Mutations in an antibody Fv modelled against a Paenibacillus YugN-like protein

Target, a YugN-like family protein: MIINNTGLDGVQSELSHLDDSAEQLGFVRWQWEYYRATYDLKLEDRATNSEYFVRINTRAVEGKLENPHAVLAIEAVYIGKATFPHGMEYESPIPEPIMSIANQKLEQLKQLLA

Starting Fv: VH: QVQLVQSGAEVKKPGSSVKVSCKASGGTVLDYDISWVRQAPGQGLEWMGWIFPIIGKTNYAQKFQGRVIITADESSNTAYMELNSLKSEDTAVYYCAKFPEGVPYSSSKGKPSASNIWGQGTMVTVSS VL: DIVLTQTPLSLPVSLGDQASISCRSSQSSDDKDGASPFHWYLQKPGQSPKLLIYKVDERASGVPDRFSGSGSGTDFTLKISRVEAEDLGVYFCSQRDRNDIMTFGAGTKLELK

Co-folded model of the target and the binder:
């Protein structure tokens, strides 16, 4: 599901700064050649043995990955539930404890990118 | 190994629509971008658009804006291309494809070897 | 929108010849590192296209070393050092823009004299 009103949509950052900021918060970068990246944060729900991923979709507006001075813009923030064996689905409701952690991490990222 | 298998040939009348399927096997359609490319008889390749299936995000070539709809269905592991308001000029072989730039990789694990997979093609003939 | 202009459109050869195919892009690279999302494909009669050269000069898996790619900016070249019968077909260049809009060249038919 799309997470609206994060304050992140349209935010731009150099790749090196975005990587450092996202890594501090536990995000892992996935990328396409040359211009796209997603930053993934795994959140575990022990009560249900379920995993969720907060995903930040970005696109380079200047330069190319993996140039540290490439400028990436955040295009979307969304959260999904991991499915067996390798899938993601985005229609299931997200438990409130998981969404609360997701929103906390996203606010912290916004502060670091400010 | 991932394979892309397309639906069979179709004959259509002008003004109608066609929906071509592209079923992935040996992997999940959600792991990759899916592109659609067509080739009219004796002509070159014409890229139509792609889908990022995880969020359903699409991008279309300007020529096809308003006529093409690319979708993906998780449960059937299948991508679709629908082309509306068909004209005789739309007679072509339609391919789905996975291009190297449409395959994500982890920055921490490094880039895998480049690979490119095409479906077998679907002939669409538009005639009165 | 990127436009790719391939030359020649038809390239008659004898087996064992060198062959050279040019592709000119209407747009230069977006940055100064010179890297480009530029590729070469071969399509044999009755087959889907197959990737030959990835990222200007990287041979795809299983592609013989007689194939080489080069170029930067707007000018790109595919060379075949010694043409073999299996190399005959239509060669396409391709390029992506920043939004992953893809363009193909019109193709170059490599054929026997």
């Amino acid at each position: 599901m799309i997470i609206n009103n994060t304050g992140l949509d349209g935010v731009q950052s150099e790749l090196s700064h975005l990587d450092d900021s996202a890594e501090q918060l536990g995000f892992v970068r996935w990328q396409w050649e040359y211009y796209r990246a997603t930053y993934d944060l795994k959140l575990e729900d022990r009560a249900t043995n379920s995993e969720y991923f907060v995903r930040i979709n970005t696109r380079a507006v200047e330069g190319k990955l993996e140039n540290p001075h490439a400028v990436l813009a955040i295009e979307a923030v969304y959260i999904g539930k991991a499915t067996f064996p390798h899938g993601m689905e985005y229609e299931s409701p997200i438990p409130e404890p998981i969404m609360s952690i997701a929103n906390q991490k996203l606010e912290q990222l916004k502060q670091l990118l400010a | 190994q991932v394979q892309l298998v397309q639906s069979g040939a179709e004959v259509k009348k002008p003004g109608s629509s066609v929906k071509v399927s592209c079923k992935a096997s040996g992997g999940t359609v959600l792991d990759y971008d899916i592109s659609w490319v067509r080739q009219a008889p004796g002509q070159g390749l014409e890229w139509m658009g792609w889908i990022f299936p995880i969020i359903g995000k699409t991008n279309y070539a300007q020529k096809f804006q308003g006529r093409v709809i690319i979708t993906a269905d998780e449960s059937s592991n299948t991508a679709y291309m629908e082309l509306n308001s068909l004209k005789s000029e739309d007679t072509a072989v339609y391919y789905c494809a996975k291009f190297p730039e449409g395959v994500p990789y982890s920055s921490s694990k490094g880039k895998p070897s480049a690979s490119n997979i095409w479906g077998q093609g679907t002939m669409v003939t538009v005639s009165s | 929108d990127i436009v790719l202009t391939q030359t020649p459109l038809s390239l008659p050869v004898s087996l064992g010849d060198q062959a050279s195919i040019s592709c000119r892009s209407s747009q230069s690279s977006d940055d100064k590192d010179g890297a480009s999302p530029f590729h070469w494909y071969l399509q044999k009669p009755g087959q889907s296209p197959k990737l030959l050269i990835y990222k200007v000069d990287e041979r795809a898996s299983g592609v013989p070393d007689r194939f080489s790619g080069s170029g930067s900016g707007t000018d790109f070249t595919l060379k075949i050092s010694r043409v073999e019968a299996e190399d005959l077909g239509v060669y396409f260049c391709s390029q992506r823009d920043r939004n992953d809009i893809m363009t193909f060249g019109a193709g170059t038919k490599l054929e026997l004299k």

The site lay mostly on strands of the target. The heavy chain (HC) met Trp30 to Glu33, Arg36, Glu75, Tyr78 and Tyr90, while the light chain (LC) covered Tyr34 to Arg36 and Arg59 to Lys64. All structures and binding outcomes here were computed, and none was measured.

Numbering is sequential along each chain, and residues without an HC or LC label belong to the target. Each design was compared with the reference, the best design up to that point.

1. The predicted effect of HC Y105R with LC P37L, D97W and N99Q on binding was neutral. HC Tyr105 had packed against Gln31 and shared a backbone hydrogen bond with it, whereas arginine found no stable partner. LC Leu37 reached Glu33 as well as Tyr34, and LC Trp97 and Gln99 remained peripheral. The pose shifted and HC Asp33 gained a salt bridge to Arg59, so gains may have offset losses.

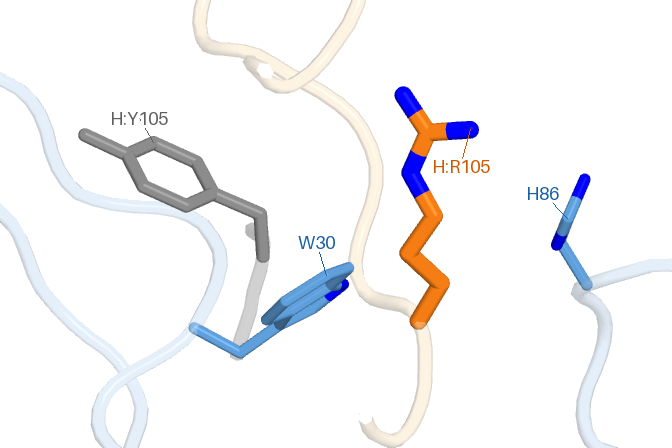
HC Y105R near target Trp30 and His86, with the old binder laid onto the new pose (old side chain gray, new orange, target blue). In every panel, a dashed line is a polar contact in that particular model; a bond that most other predictions lack is treated as absent in the text.

2. For HC I54R, Y105H, S107H and K111H, the predicted binding outlook was strongly negative. HC Ile54 had packed against Tyr78 and Tyr90, and HC Tyr105 against Gln31, while the other replaced residues had no lasting contacts. A charged arginine may have suited the aromatic patch poorly, but the variant could not be placed reliably and the cause remained open.

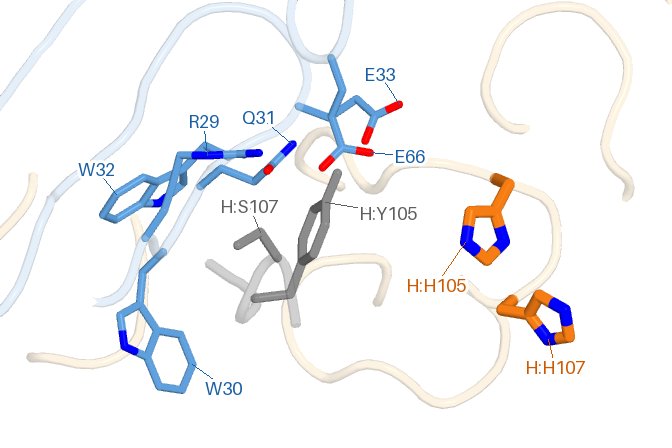
HC S107H and Y105H laid onto the earlier pose, near target Arg29 to Glu33 and Glu66.

3. HC P104L left the predicted interaction with the target about the same. The proline had rested on Trp32, and leucine made no persistent contact, suggesting that this packing contributed little.

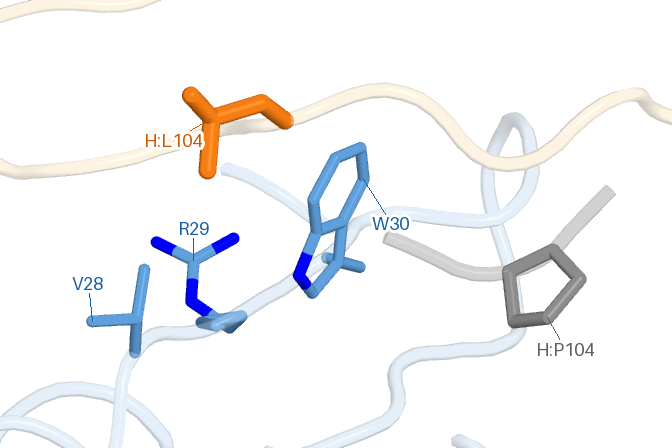
HC P104L near target Val28, Arg29 and Trp30, with the old binder laid onto the new pose.

4. The outcome of HC S106A was no real change in predicted binding. Removing the hydroxyl ended the contact with Trp30. Elsewhere, HC Glu101 left Glu33, LC Arg96 formed a salt bridge to it, and HC Glu74 reached Tyr90 and Glu91. The serine appeared dispensable.

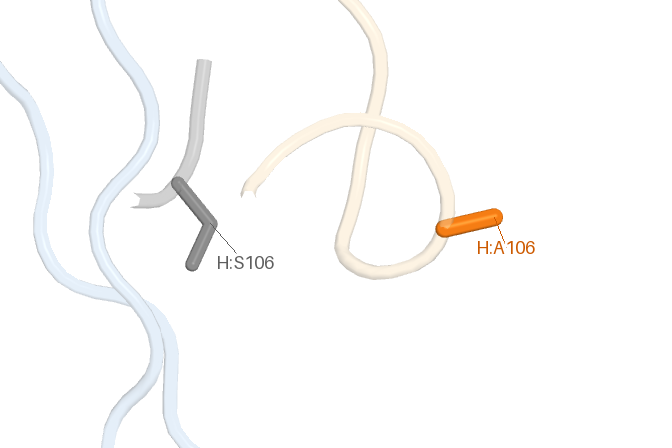
HC S106A, with the old binder laid onto the new pose and no target residue close enough to draw.

5. The effect of LC S36L on modelled binding was neutral. A backbone hydrogen bond to Tyr34 gave way to leucine packing on Tyr35, while LC Asp31 lost contact with Lys64. The new hydrophobic contact may have roughly repaid the losses, and the starting Fv remained the reference.

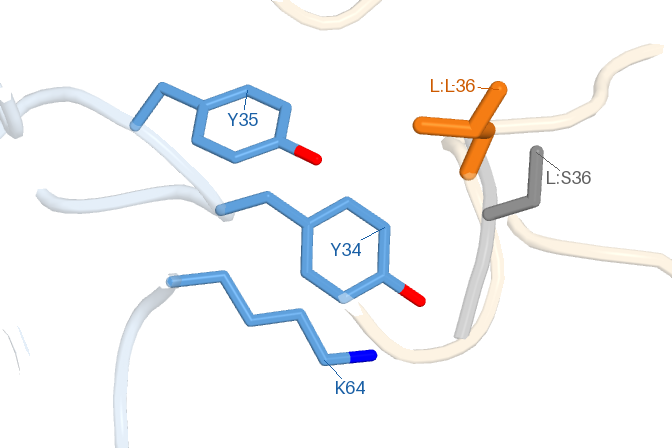
LC S36L with target Tyr34, Tyr35 and Lys64.

6. For LC D97L, the predicted binding outlook was positive. Both side chains only grazed Tyr35, so direct contact did not explain the gain. Across the interface, HC Asp31 gained hydrogen bonds to Arg36 and Tyr78, and the HC Asp33 salt bridge moved from Arg36 to Arg59. Removing a charge beside an aromatic ring may have helped, although bulkier tryptophan had brought no net gain alongside the other mutations of design 1. LC D97L was carried forward in the new reference.

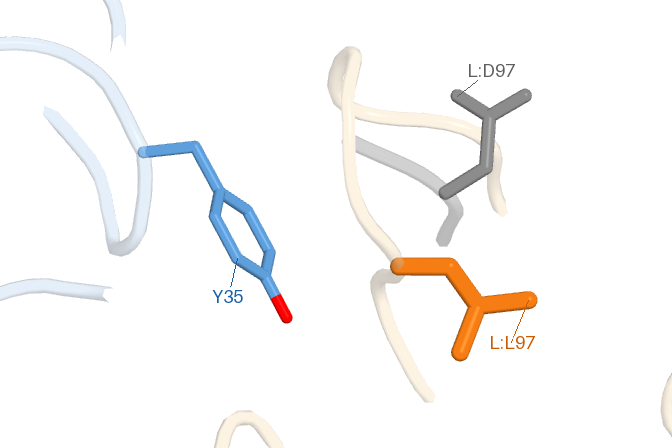
LC D97L beside target Tyr35.

7. Together, HC P53G, V103Y, P104Y and G110I greatly strengthened the predicted interaction. HC Tyr103 packed against Gln31, which the smaller valine had only brushed. HC Pro104 had lain on Trp30 in this reference, while its replacement merely skimmed Val28 to Trp30. HC positions 53 and 110 had no stable contacts before or after. HC Thr28 newly packed on Met88 and hydrogen-bonded to its backbone, and HC Ile55 met Glu75. Altered loop shapes may have seated the HC better, but no mutation could be credited alone. All four were carried forward in the new reference.

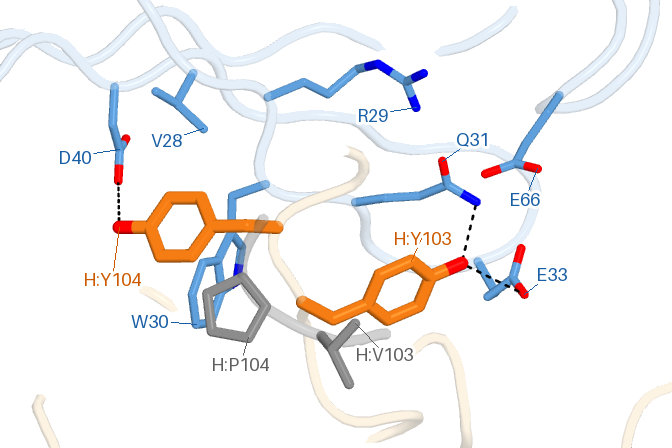
HC P104Y and V103Y near target Val28 to Gln31, Glu33, Asp40 and Glu66, with the old binder laid onto the new pose.

8. The outcome of HC Y32F was a loss of predicted binding. Either ring made only marginal contact with Arg36, and HC Lys57 gained packing on Glu75. The contacts did not account for the decline, though the hydroxyl may have helped to organize CDR-H1.

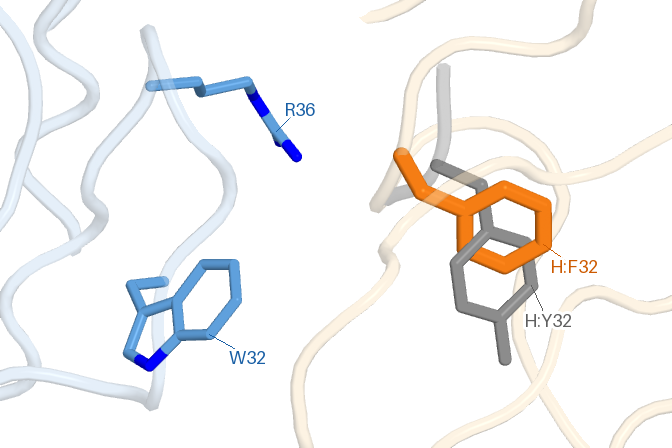
HC Y32F with target Trp32 and Arg36.

9. The predicted effect of LC S36G on binding was strongly negative. Serine and glycine both lay at the fringe of Tyr34, but LC Arg96 lost its packing on that ring. Since leucine had been tolerated here in the starting Fv, the cost more plausibly came from glycine loosening CDR-L1 than from the missing hydroxyl.

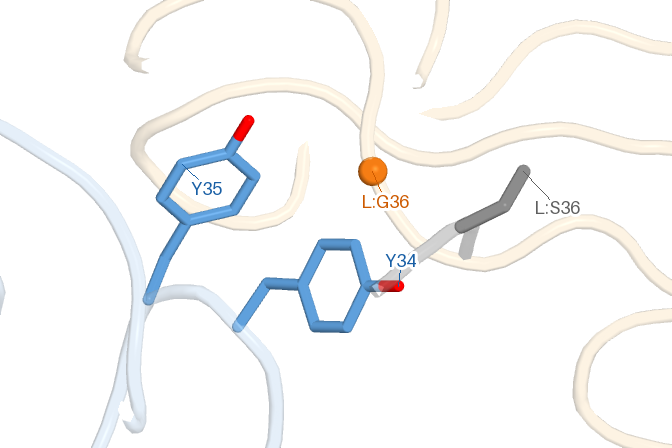
LC S36G near target Tyr34 and Tyr35, with the old binder laid onto the new pose.

10. For HC G26S, the modelled binding outlook was negative. A faint contact with His86 disappeared, and nearby HC Thr28 stopped packing on Met88. Glycine permits backbone angles that other residues disfavor, and the loop may have needed them to reach Met88.

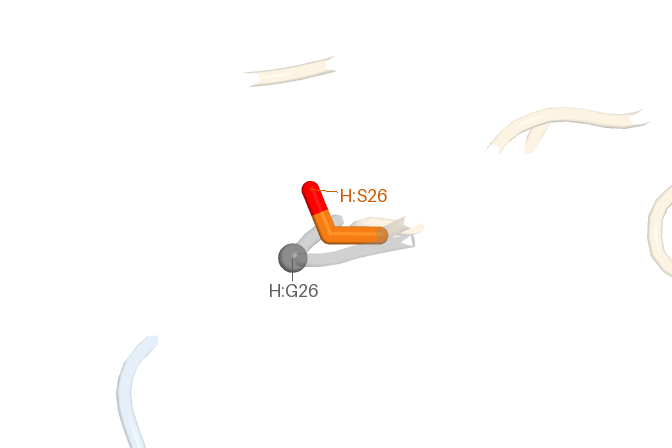
HC G26S, with no target residue close enough to draw.

11. HC D31N, I54V and Y105D with LC Y54Q greatly weakened the predicted interaction. Neutral HC Asn31 kept the contacts with Tyr90 and bonded to the Met88 backbone, but lost the aspartate's salt bridge to Arg55 and backbone hydrogen bond to Arg36. LC Gln54 lost the tyrosine's hydrogen bond and packing with Glu33. HC Val54 still met Tyr78 and Tyr90, and HC position 105 stayed peripheral. The lost polar contacts were plausible causes, though neither site was tested alone.

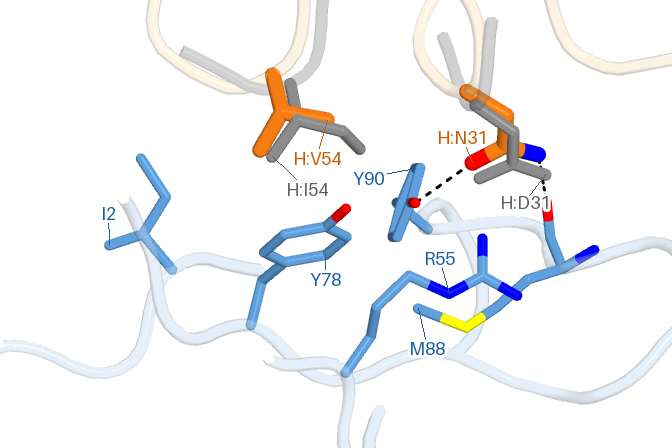
HC D31N and I54V with target Ile2, Arg55, Tyr78, Met88 and Tyr90.

12. The outcome of HC L30I and I55V with LC L97F and R98Y was a large loss of predicted binding. LC Tyr98 preserved the arginine's packing on Tyr35 and Glu62 and its hydrogen bond to the Gly63 backbone, but not the bond to Ala60. The shorter HC Val55 lost packing on Glu75. HC Ile30 still lay on Tyr90, and LC Phe97, like leucine, only grazed Tyr35. Several small losses may have added up.

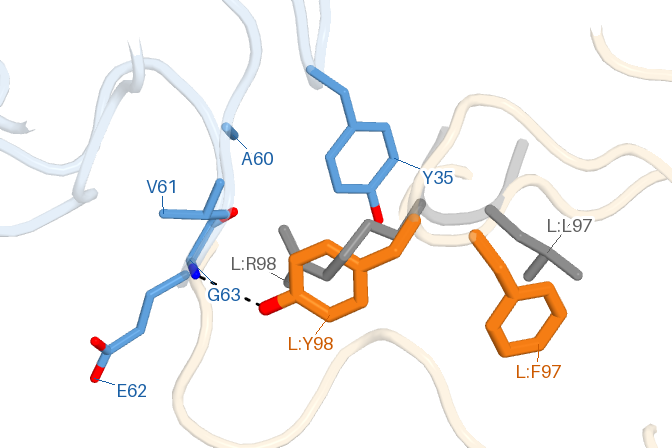
LC R98Y and L97F with target Tyr35 and Ala60 to Gly63.

13. The effect of HC G26T, Y32I and K57G with LC R98M on modelled binding was strongly negative. LC Met98 packed along Tyr35 and Ala60 to Glu62 but could not replace the arginine's hydrogen bonds to the target backbone. HC Gly57 gave up the salt bridge to Glu75, although it also removed a positive charge near Arg59. HC Thr26 and Ile32 lost faint contacts at positions already found sensitive. The pose shifted and HC Thr28 left Met88, so the cause could not be narrowed down.

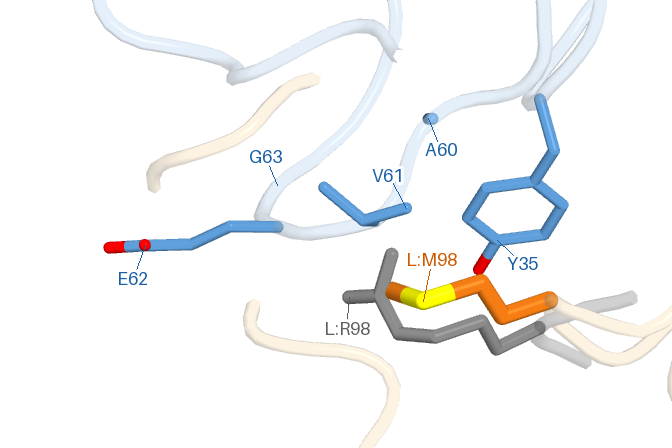
LC R98M with target Tyr35 and Ala60 to Gly63.

14. For HC T28E, F52R and Y103Q with LC H39G, the predicted binding outlook was strongly negative. HC Phe52 had packed against Arg36, Asn57 and Tyr78, whereas arginine put a probably repulsive charge beside Arg36. HC Glu28 packed on Met88 and Glu89 without the threonine's hydrogen bond, HC Gln103 only brushed Gln31, and LC Gly39 lost the histidine's hydrogen bond and packing with Tyr34. The pose shifted and the HC Asp33 salt bridge to Arg59 broke. Any of these changes could have contributed.

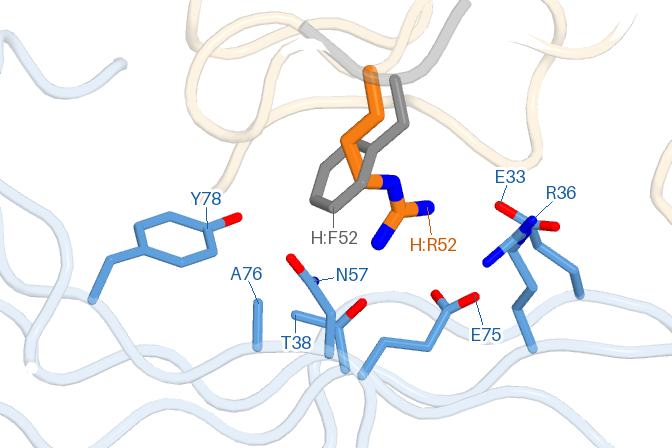
HC F52R with target Glu33, Arg36, Thr38, Asn57, Glu75, Ala76 and Tyr78.

Design 7 was the best overall, with a confidently modelled interface and predicted binding far better than that of the starting Fv. It carried HC P53G, V103Y, P104Y and G110I, and LC D97L.

Final Fv: VH: QVQLVQSGAEVKKPGSSVKVSCKASGGTVLDYDISWVRQAPGQGLEWMGWIFGIIGKTNYAQKFQGRVIITADESSNTAYMELNSLKSEDTAVYYCAKFPEGYYYSSSKIKPSASNIWGQGTMVTVSS VL: DIVLTQTPLSLPVSLGDQASISCRSSQSSDDKDGASPFHWYLQKPGQSPKLLIYKVDERASGVPDRFSGSGSGTDFTLKISRVEAEDLGVYFCSQRLRNDIMTFGAGTKLELK

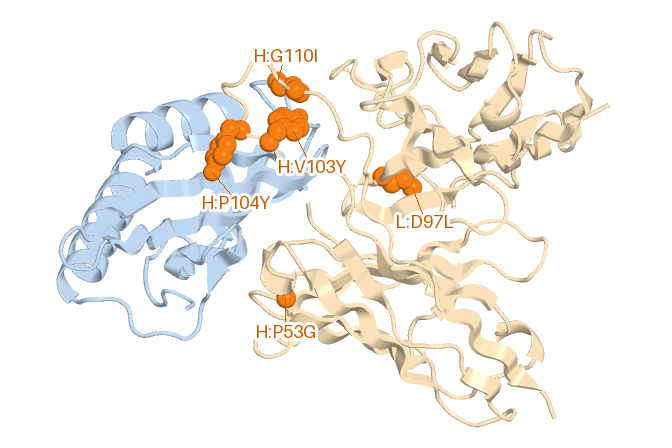
The final complex, with the target pale blue, the binder pale orange and side chains that differ from the start as orange spheres.

The predictions favored acidic side chains facing the target's arginines: HC Asp31 at Arg55, and HC Asp33 and LC Asp100 at Arg59. Lysines at HC 57 and LC 55 paired with Glu75 and Glu33. Hydrophobic HC Leu30, Phe52 and Ile54 covered the Tyr78 and Tyr90 patch, and HC Tyr103 packed on Gln31. Side chains able both to pack and to hydrogen-bond suited the remaining anchors: HC Thr28 at Met88, LC His39 at Tyr34, LC Tyr54 at Glu33, and LC Arg98 along Ala60 to Gly63. These preferences rested on modelled contacts and combined mutations.

Single mutations gave firmer evidence, favoring leucine over aspartate at LC 97 and retention of HC Gly26 and Tyr32, although all barely met the target. HC 104 and 106 tolerated substitution in the starting Fv. The predictions argued against glycine at LC 36 and, less certainly, against arginine at HC 52 or 54, removing the charge at HC 31, or replacing LC Arg98 with a residue that makes fewer hydrogen bonds.